Q: The target is a tetratricopeptide repeat protein from Nitrospira, or possibly one domain of it: MSVGSTGESVRPSPLPKEDWLVRLARLQALLTACPSDLLSRCELAALLETMDMYEEALIHWKVVIDLDANHLNAREGVVRCHQKTGLYPRSAG

The starting binder is a nanobody, numbered sequentially along its chain: QVQLVETGGGLVQPGGSLRLSCAASGFTFSSSNMGWARQVPGKGLEWVSYIGYSGRTRYQDSVKGRFTISRDNAKSTVYLQMNSLKPEDTAVYYCATLQRTPGFLLFRISWGQGTQVTVSS

Backbone model:
């Protein structure tokens, strides 16, 4: 049985422009209620990266890896954030 | 214990300029990310700008090119220079910092009390 929204579910429209403070508050509420929610934690880490908050993002990517050691997106996130946070020498050479 | 005190708000004509200051205490300022948000009448709270501990800056599209965020680690102070002000910039402006909570690996946003900016002819 079709659930009546098949055509609308494939529409590739942009997500609404939501303020990052609202997104941050929502994600932190979800993670307060369920600290092991890997999807929400990945979204939080990614949000923090888009705001150049790499030290904070790194904390959350590492939590994802603690819960799922083979999580590819989180491992890539750790690499990106290390490059940005001074565990990698800055290019001021 | 975190304290953030905004100053510099006021009434200014469209096209004018204003500089906000935020004096911070109760935490290690030089390793903290700082930012400004505003409560716009009828639109709720929205992010304006932030500056990382390394000096990297970001701006909401509506203020890019008009607003400049900066920090002075020696004075534990963050600034928001606002040029070419428009009536839609009228808001209460809040200084903010992102604080880690012990043992939870989540963050608390700590806010100042806010300073009113009114852009009106």
């Amino acid at each position: 049985m079709s659930v009546g929204s098949t055509g609308e579910s494939v529409r590739p429209s942009p997500l609404p422009k939501e303020d990052w403070l609202v997104r941050l508050a929502r994600l932190q509420a979800l993670l307060t209620a369920c600290p092991s929610d890997l999807l929400s934690r990945c979204e939080l880490a990614a949000l923090l990266e888009t705001m150049d908050m790499y030290e904070e993002a790194l904390i959350h990517w590492k939590v994802v890896i603690d819960l799922d050691a083979n999580h590819l997106n989180a491992r890539e996130g750790v690499v990106r954030c290390h490059q940005k946070t001074g565990l990698y020498p800055r290019s001021a050479g | 214990q975190v304290q953030l005190v905004e100053t510099g708000g006021g009434l200014v004509q469209p096209g004018g300029s204003l500089r906000l200051s935020c004096a911070a205490s109760g935490f290690t300022f030089s390793s903290s990310n700082m930012g400004w948000a505003r409560q716009v009448p009828g639109k709720g709270l929205e992010w304006v700008s932030y500056i990382g501990y390394s000096g990297r800056t970001r701006y909401q599209d509506s203020v890019k090119g008009r607003f400049t965020i900066s920090r002075d680690n020696a004075k534990s102070t963050v600034y928001l220079q606002m040029n070419s002000l428009k009536p839609e910039d009228t808001a209460v402006y809040y200084c903010a910092t992102l604080q880690r909570t012990p043992g939870f690996l989540l963050f608390r946003i700590s806010w100042g009390q806010g300073t009113q900016v009114t852009v009106s002819s």

What is the site like?

A: It is mostly helical, with hydrophobic target residues such as W20, L24, L31 and M51 alongside acidic D52, E55 and E56. All structures and binding changes here come from computer prediction rather than laboratory measurement. Each variant is compared with the template, the best design so far.

Q: With R100N and L106T in CDR3, would the complex be more or less stable?

A: About equally stable, by prediction. Binder residue 100 trades a faint contact with target I59 for a hydrogen bond to H60, while 106 loses its packing against target L31. The pose shifts, and gains may offset losses. The template stays.

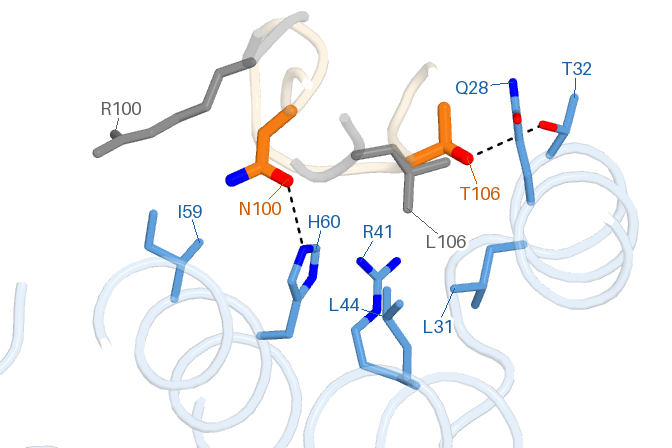
R100N and L106T near target L31, I59 and H60, with old side chains gray, new ones orange and target residues blue. Here and below, any dashes link polar atoms that lie close in one sampled model; the text counts only contacts that most of the models share.

Q: Does L106Y hurt or help binding?

A: It is predicted to hurt. The leucine rests against target L31, but the tyrosine variant has no reliable pose, so contacts cannot explain the loss. It is dropped.

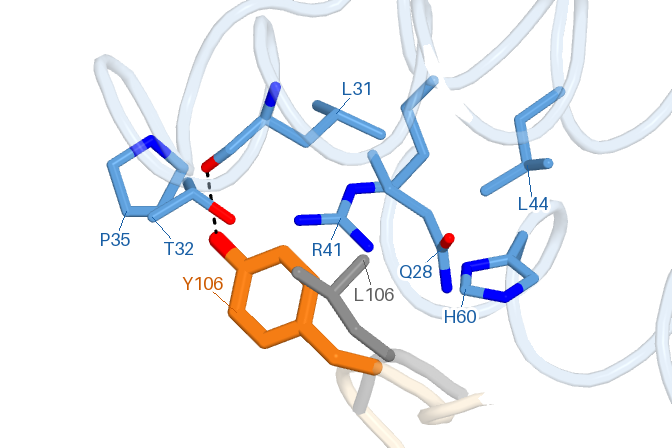
L106Y near target Q28, L31 and T32.

Q: Do N33F in CDR1 and Y53K in CDR2 hurt binding?

A: No, they are predicted to help. Binder F33 gives up the asparagine's hydrogen bond to target E56 but extends its packing from M53 to W20 and M51, a greasy patch suited to an aromatic ring. Binder K53 turns packing against target E55 into a salt bridge. Either could be responsible, and both enter the template.

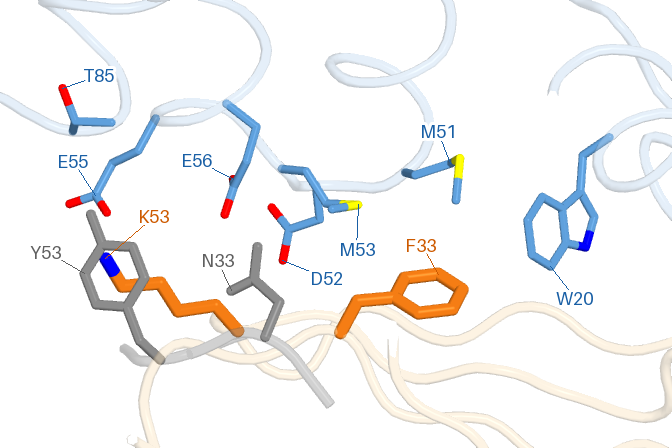
N33F and Y53K near target W20, M51, M53 and E55.

Q: Is F104M in CDR3 expected to enhance or reduce affinity?

A: It is expected to do neither. The phenylalanine lies against target T32 and P35, with a backbone hydrogen bond to R41; methionine only grazes L31 and T32. Those contacts seem dispensable, though the template keeps F104.

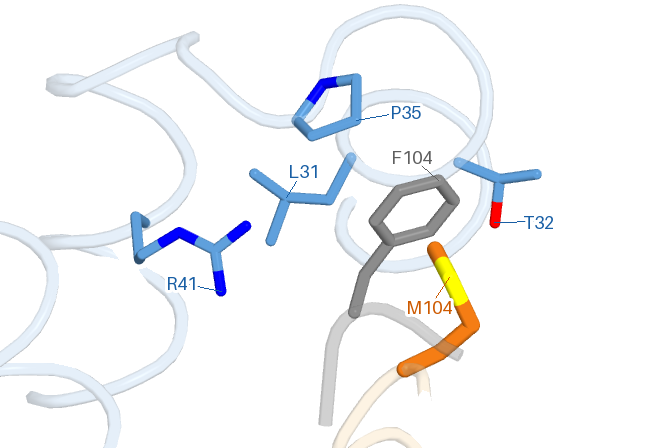
F104M near target L31, T32, P35 and R41.

Q: Would the CDR2 variant Y50D be preferred over the template?

A: Yes, it is predicted to bind better. Tyrosine packs against target M51, whereas aspartate hydrogen-bonds to W20, whose ring NH is a natural donor. The smaller residue may also make room, since binder R58 now reaches target M51 and binder L98 meets W20. D50 is kept.

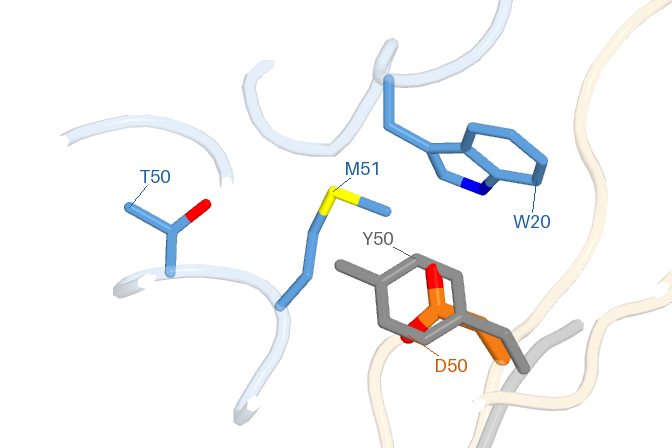
Y50D near target W20, T50 and M51.

Q: With F33W, S54D and Y59M, would the complex be more or less stable?

A: Much less stable, by prediction. Binder W33 touches the same residues as phenylalanine, and 59 loses only a marginal contact. Binder S54 loses its hydrogen bonds to target D52, which may repel the incoming aspartate. Binder L98 and I109 also leave target W20. No single culprit is isolated, and the template stands.

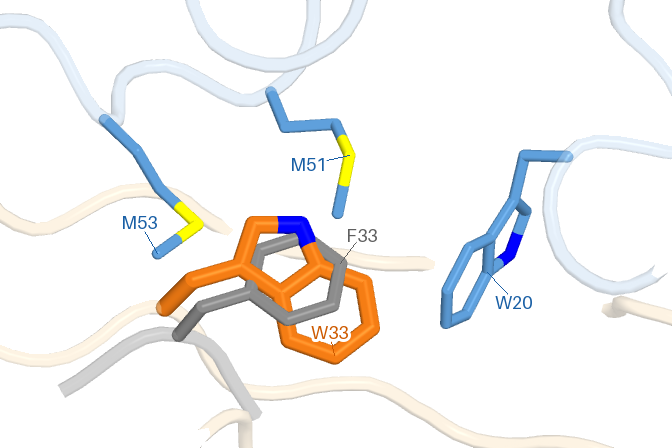
F33W near target W20, M51 and M53.

Q: Do S54N and Y59K hurt or help?

A: They hurt predicted binding. Asparagine merely brushes target D52, where serine makes hydrogen bonds, and binder K59 finds no steady partner. A new salt bridge from binder R56 to target D52 apparently fails to compensate. Neither is kept.

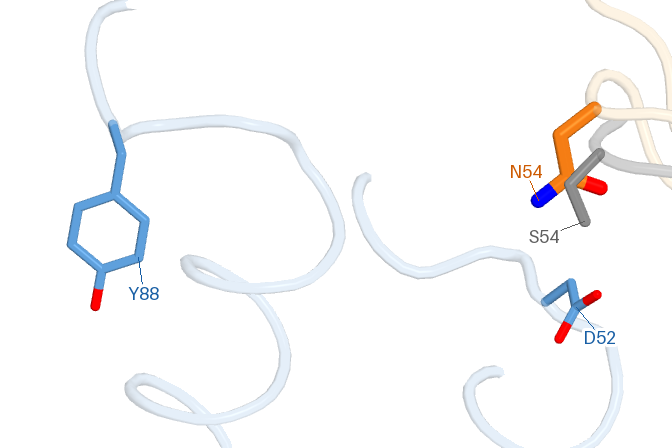
S54N near target D52 and Y88.

Q: Do D50E, R58K and L105K hurt binding?

A: Yes, predicted binding falls sharply. Binder E50 retains the bond to target W20, but K58 loses arginine's packing against target E18 and M51 and one hydrogen bond to T50. In CDR3, K105 loses packing against target I59 and the backbone bond to H60. These losses may add up, and the template stays.

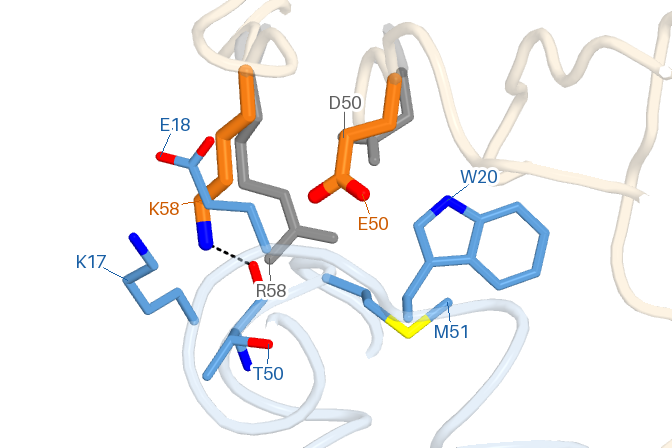
D50E and R58K near target E18, W20, T50 and M51.

Q: Is F107L in CDR3 expected to enhance or reduce affinity?

A: Neither is expected. Leucine keeps the backbone hydrogen bond to target Q28 and the contact with M53, but no longer reaches L48 or E56. Binder R100 gains a salt bridge to target E55. The ring appears optional, but the template is unchanged.

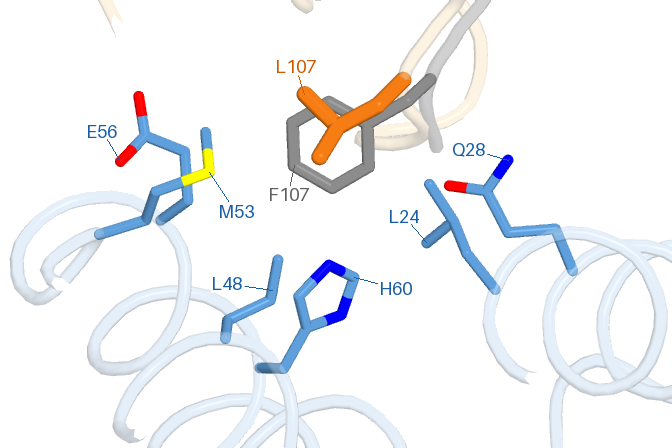
F107L near target Q28, L48, M53 and E56.

Q: Would a variant combining G52S, S54L and F107L be preferred?

A: Yes, it is predicted to bind better. Binder S52 adds a hydroxyl that hydrogen-bonds to target D52, which glycine hardly touches, while L54 swaps serine's bonds for packing against that aspartate. Binder L107 behaves as before. The pose shifts, and binder R56 and R100 gain salt bridges as K53 loses its own. Since F107L alone changes little, the CDR2 pair probably matters more. All three carry forward.

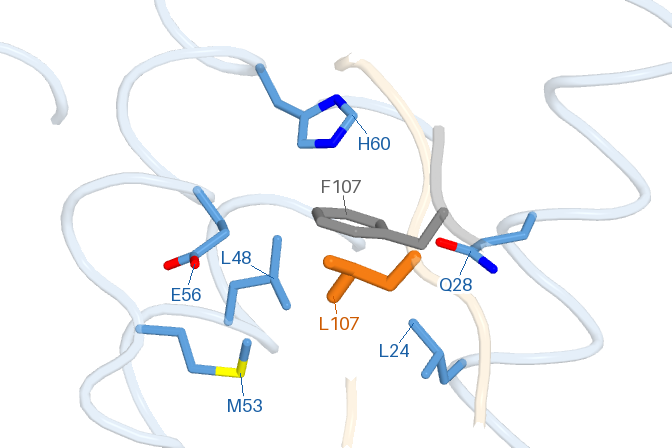
F107L near target L24, Q28 and M53.

Q: With D50P, S52P and L105R, would the complex be more or less stable?

A: Far less stable, by prediction. The prolines still touch target W20 and D52 but lose the hydrogen bonds to them, and may strain CDR2. Binder R105 loses the backbone bond to target H60, and the pose moves. Blame cannot be divided, and none is kept.

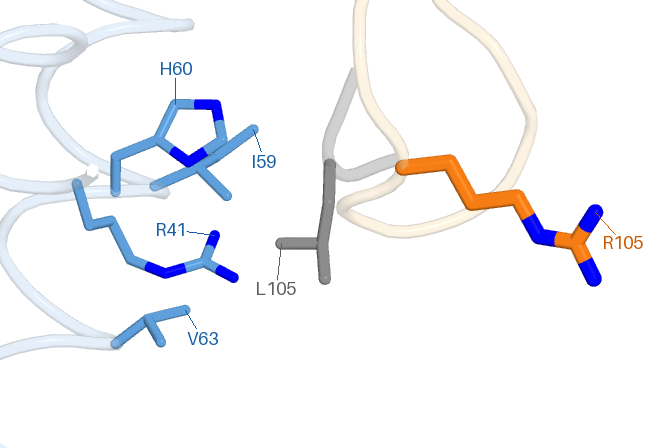
L105R near target I59, H60 and V63.

Q: Do K53R and R56S in CDR2 hurt or help?

A: They are predicted to help. Binder K53 only skims target D52, whereas arginine, with its long reach and flat tip, forms a salt bridge with E55 and lies against Y88. Binder 56 trades its salt bridge to target D52 for a hydrogen bond. As the pose shifts, binder L54 meets target L87. Both mutations join the template.

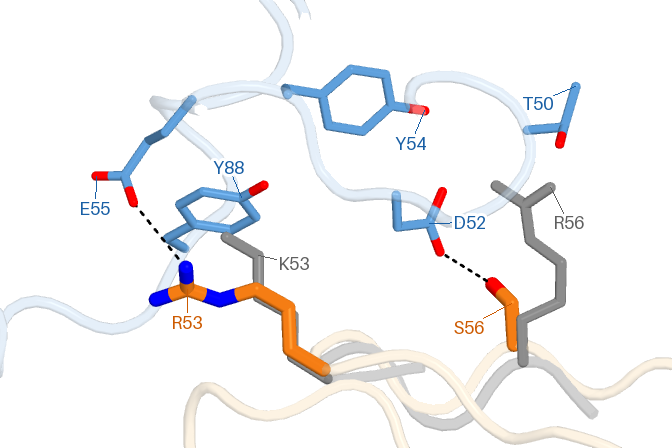
K53R and R56S near target D52, E55 and Y88.

Q: Does D50Y hurt binding?

A: Yes, according to the prediction. Tyrosine packs against target W20 and M51 and bonds to the T50 backbone, but loses the hydrogen bond to W20. Despite further contacts gained by the framework, aspartate wins again and stays, suggesting that its small size or that bond matters.

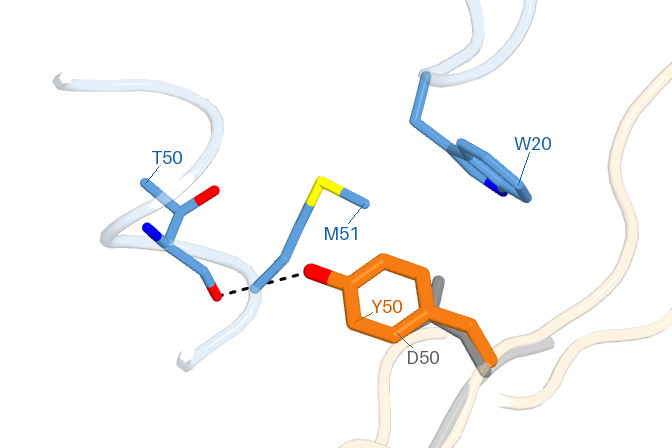
D50Y near target W20, T50 and M51.

Q: Are D50Y and L106F together expected to enhance or reduce affinity?

A: They are expected to reduce it. Binder Y50 again loses the bond to target W20. Binder F106 extends leucine's contact with target Q28 to L31, L44 and H60, without rescuing the variant. D50Y is unfavorable alone, so phenylalanine's effect is unclear. Both are dropped.

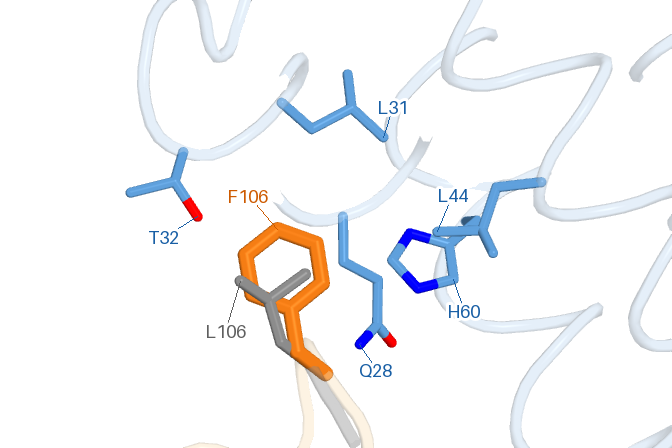
L106F near target Q28, L31, L44 and H60.

Q: Would a variant with R53K and L106F be preferred?

A: No, the template is predicted to bind better and stays. Binder F106 makes the same broad contacts, but K53 loses target E55 and Y88, and binder L54 leaves target L87.

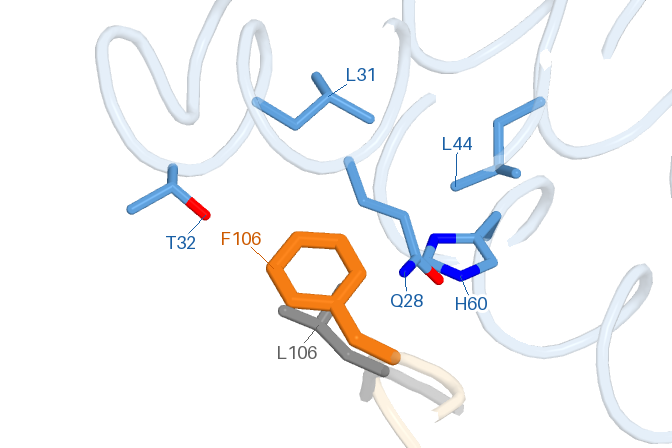
L106F near target Q28, L31, T32 and L44.

Q: With R53K alone, would the complex be more or less stable?

A: Less stable, by prediction. The contacts with target E55, Y88 and L87 disappear again. Positive charge alone seems insufficient in this pose, with arginine's shape probably letting it engage both acid and ring. R53 stays.

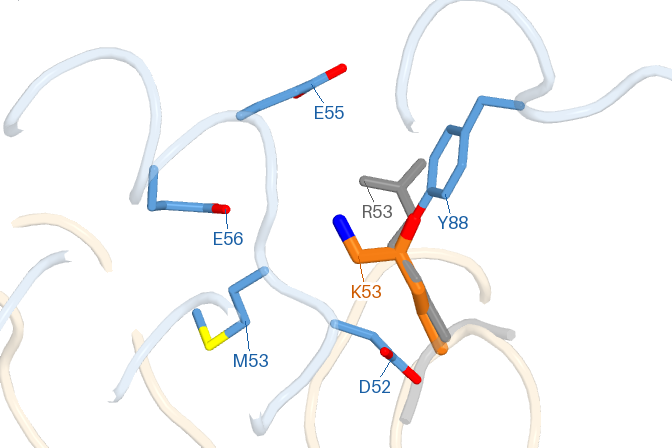
R53K near target D52, E55 and Y88.

Q: Does L98P in CDR3 hurt or help?

A: It is predicted to help. Proline keeps leucine's packing against target W20 and M53 but loses L24. Binder D50 regains packing against target W20 and binder R100 meets target I59, while two polar contacts elsewhere vanish. The contacts do not clearly explain the gain; proline may stiffen the loop favorably. It is kept.

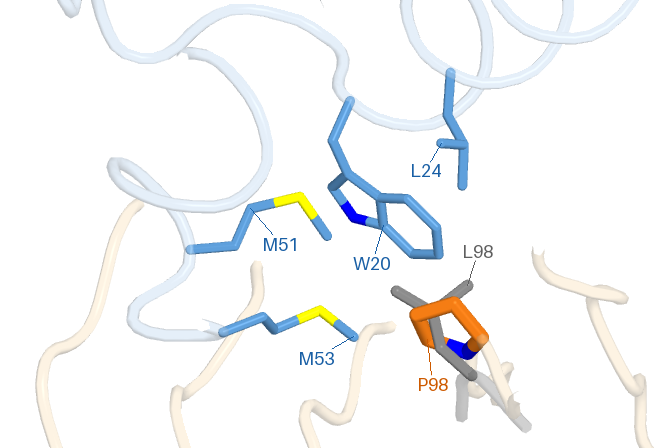
L98P near target W20, L24 and M53.

Q: Which design is best overall?

A: The one carrying N33F, Y50D, G52S, Y53R, S54L, R56S, L98P and F107L. Its interface is confidently modelled, and it is predicted to bind far better than the start: QVQLVETGGGLVQPGGSLRLSCAASGFTFSSSFMGWARQVPGKGLEWVSDISRLGSTRYQDSVKGRFTISRDNAKSTVYLQMNSLKPEDTAVYYCATPQRTPGFLLLRISWGQGTQVTVSS

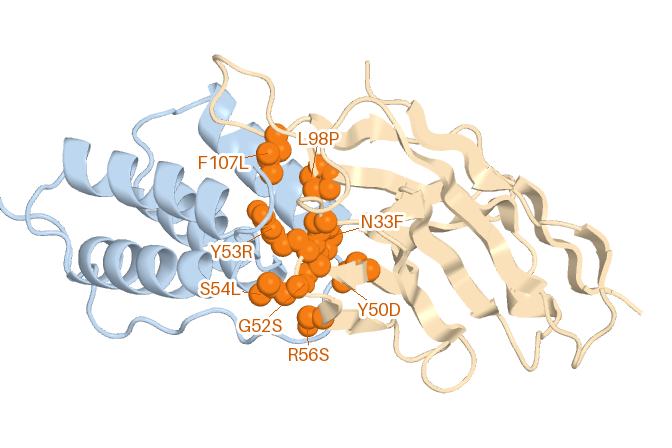
The final complex, target pale blue and binder pale orange, with side chains that differ from the start as orange spheres.

Q: What does this target want from a binder?

A: The predictions favor nonpolar cover for target W20, M51 and M53, supplied by binder F33, P98 and I109, with aspartate at binder 50 accepting a hydrogen bond from W20. In CDR2, they favor a small donor at 52 for target D52, arginine at 53 for E55 and Y88, and leucine at 54 against L87 and Y88. Single mutations support D50, R53 and P98; the other gains come in combinations.

Binder leucines 105 to 107 line the helices, with backbone bonds to target H60 and Q28, while rings at 104 and 107 appear optional. The predictions argue against tyrosine at binder 50 or 106 and, in the final pose, lysine at 53. Less certainly, they discourage prolines at 50 and 52, aspartate or asparagine at 54, and positive charge at 105, each seen only alongside other mutations.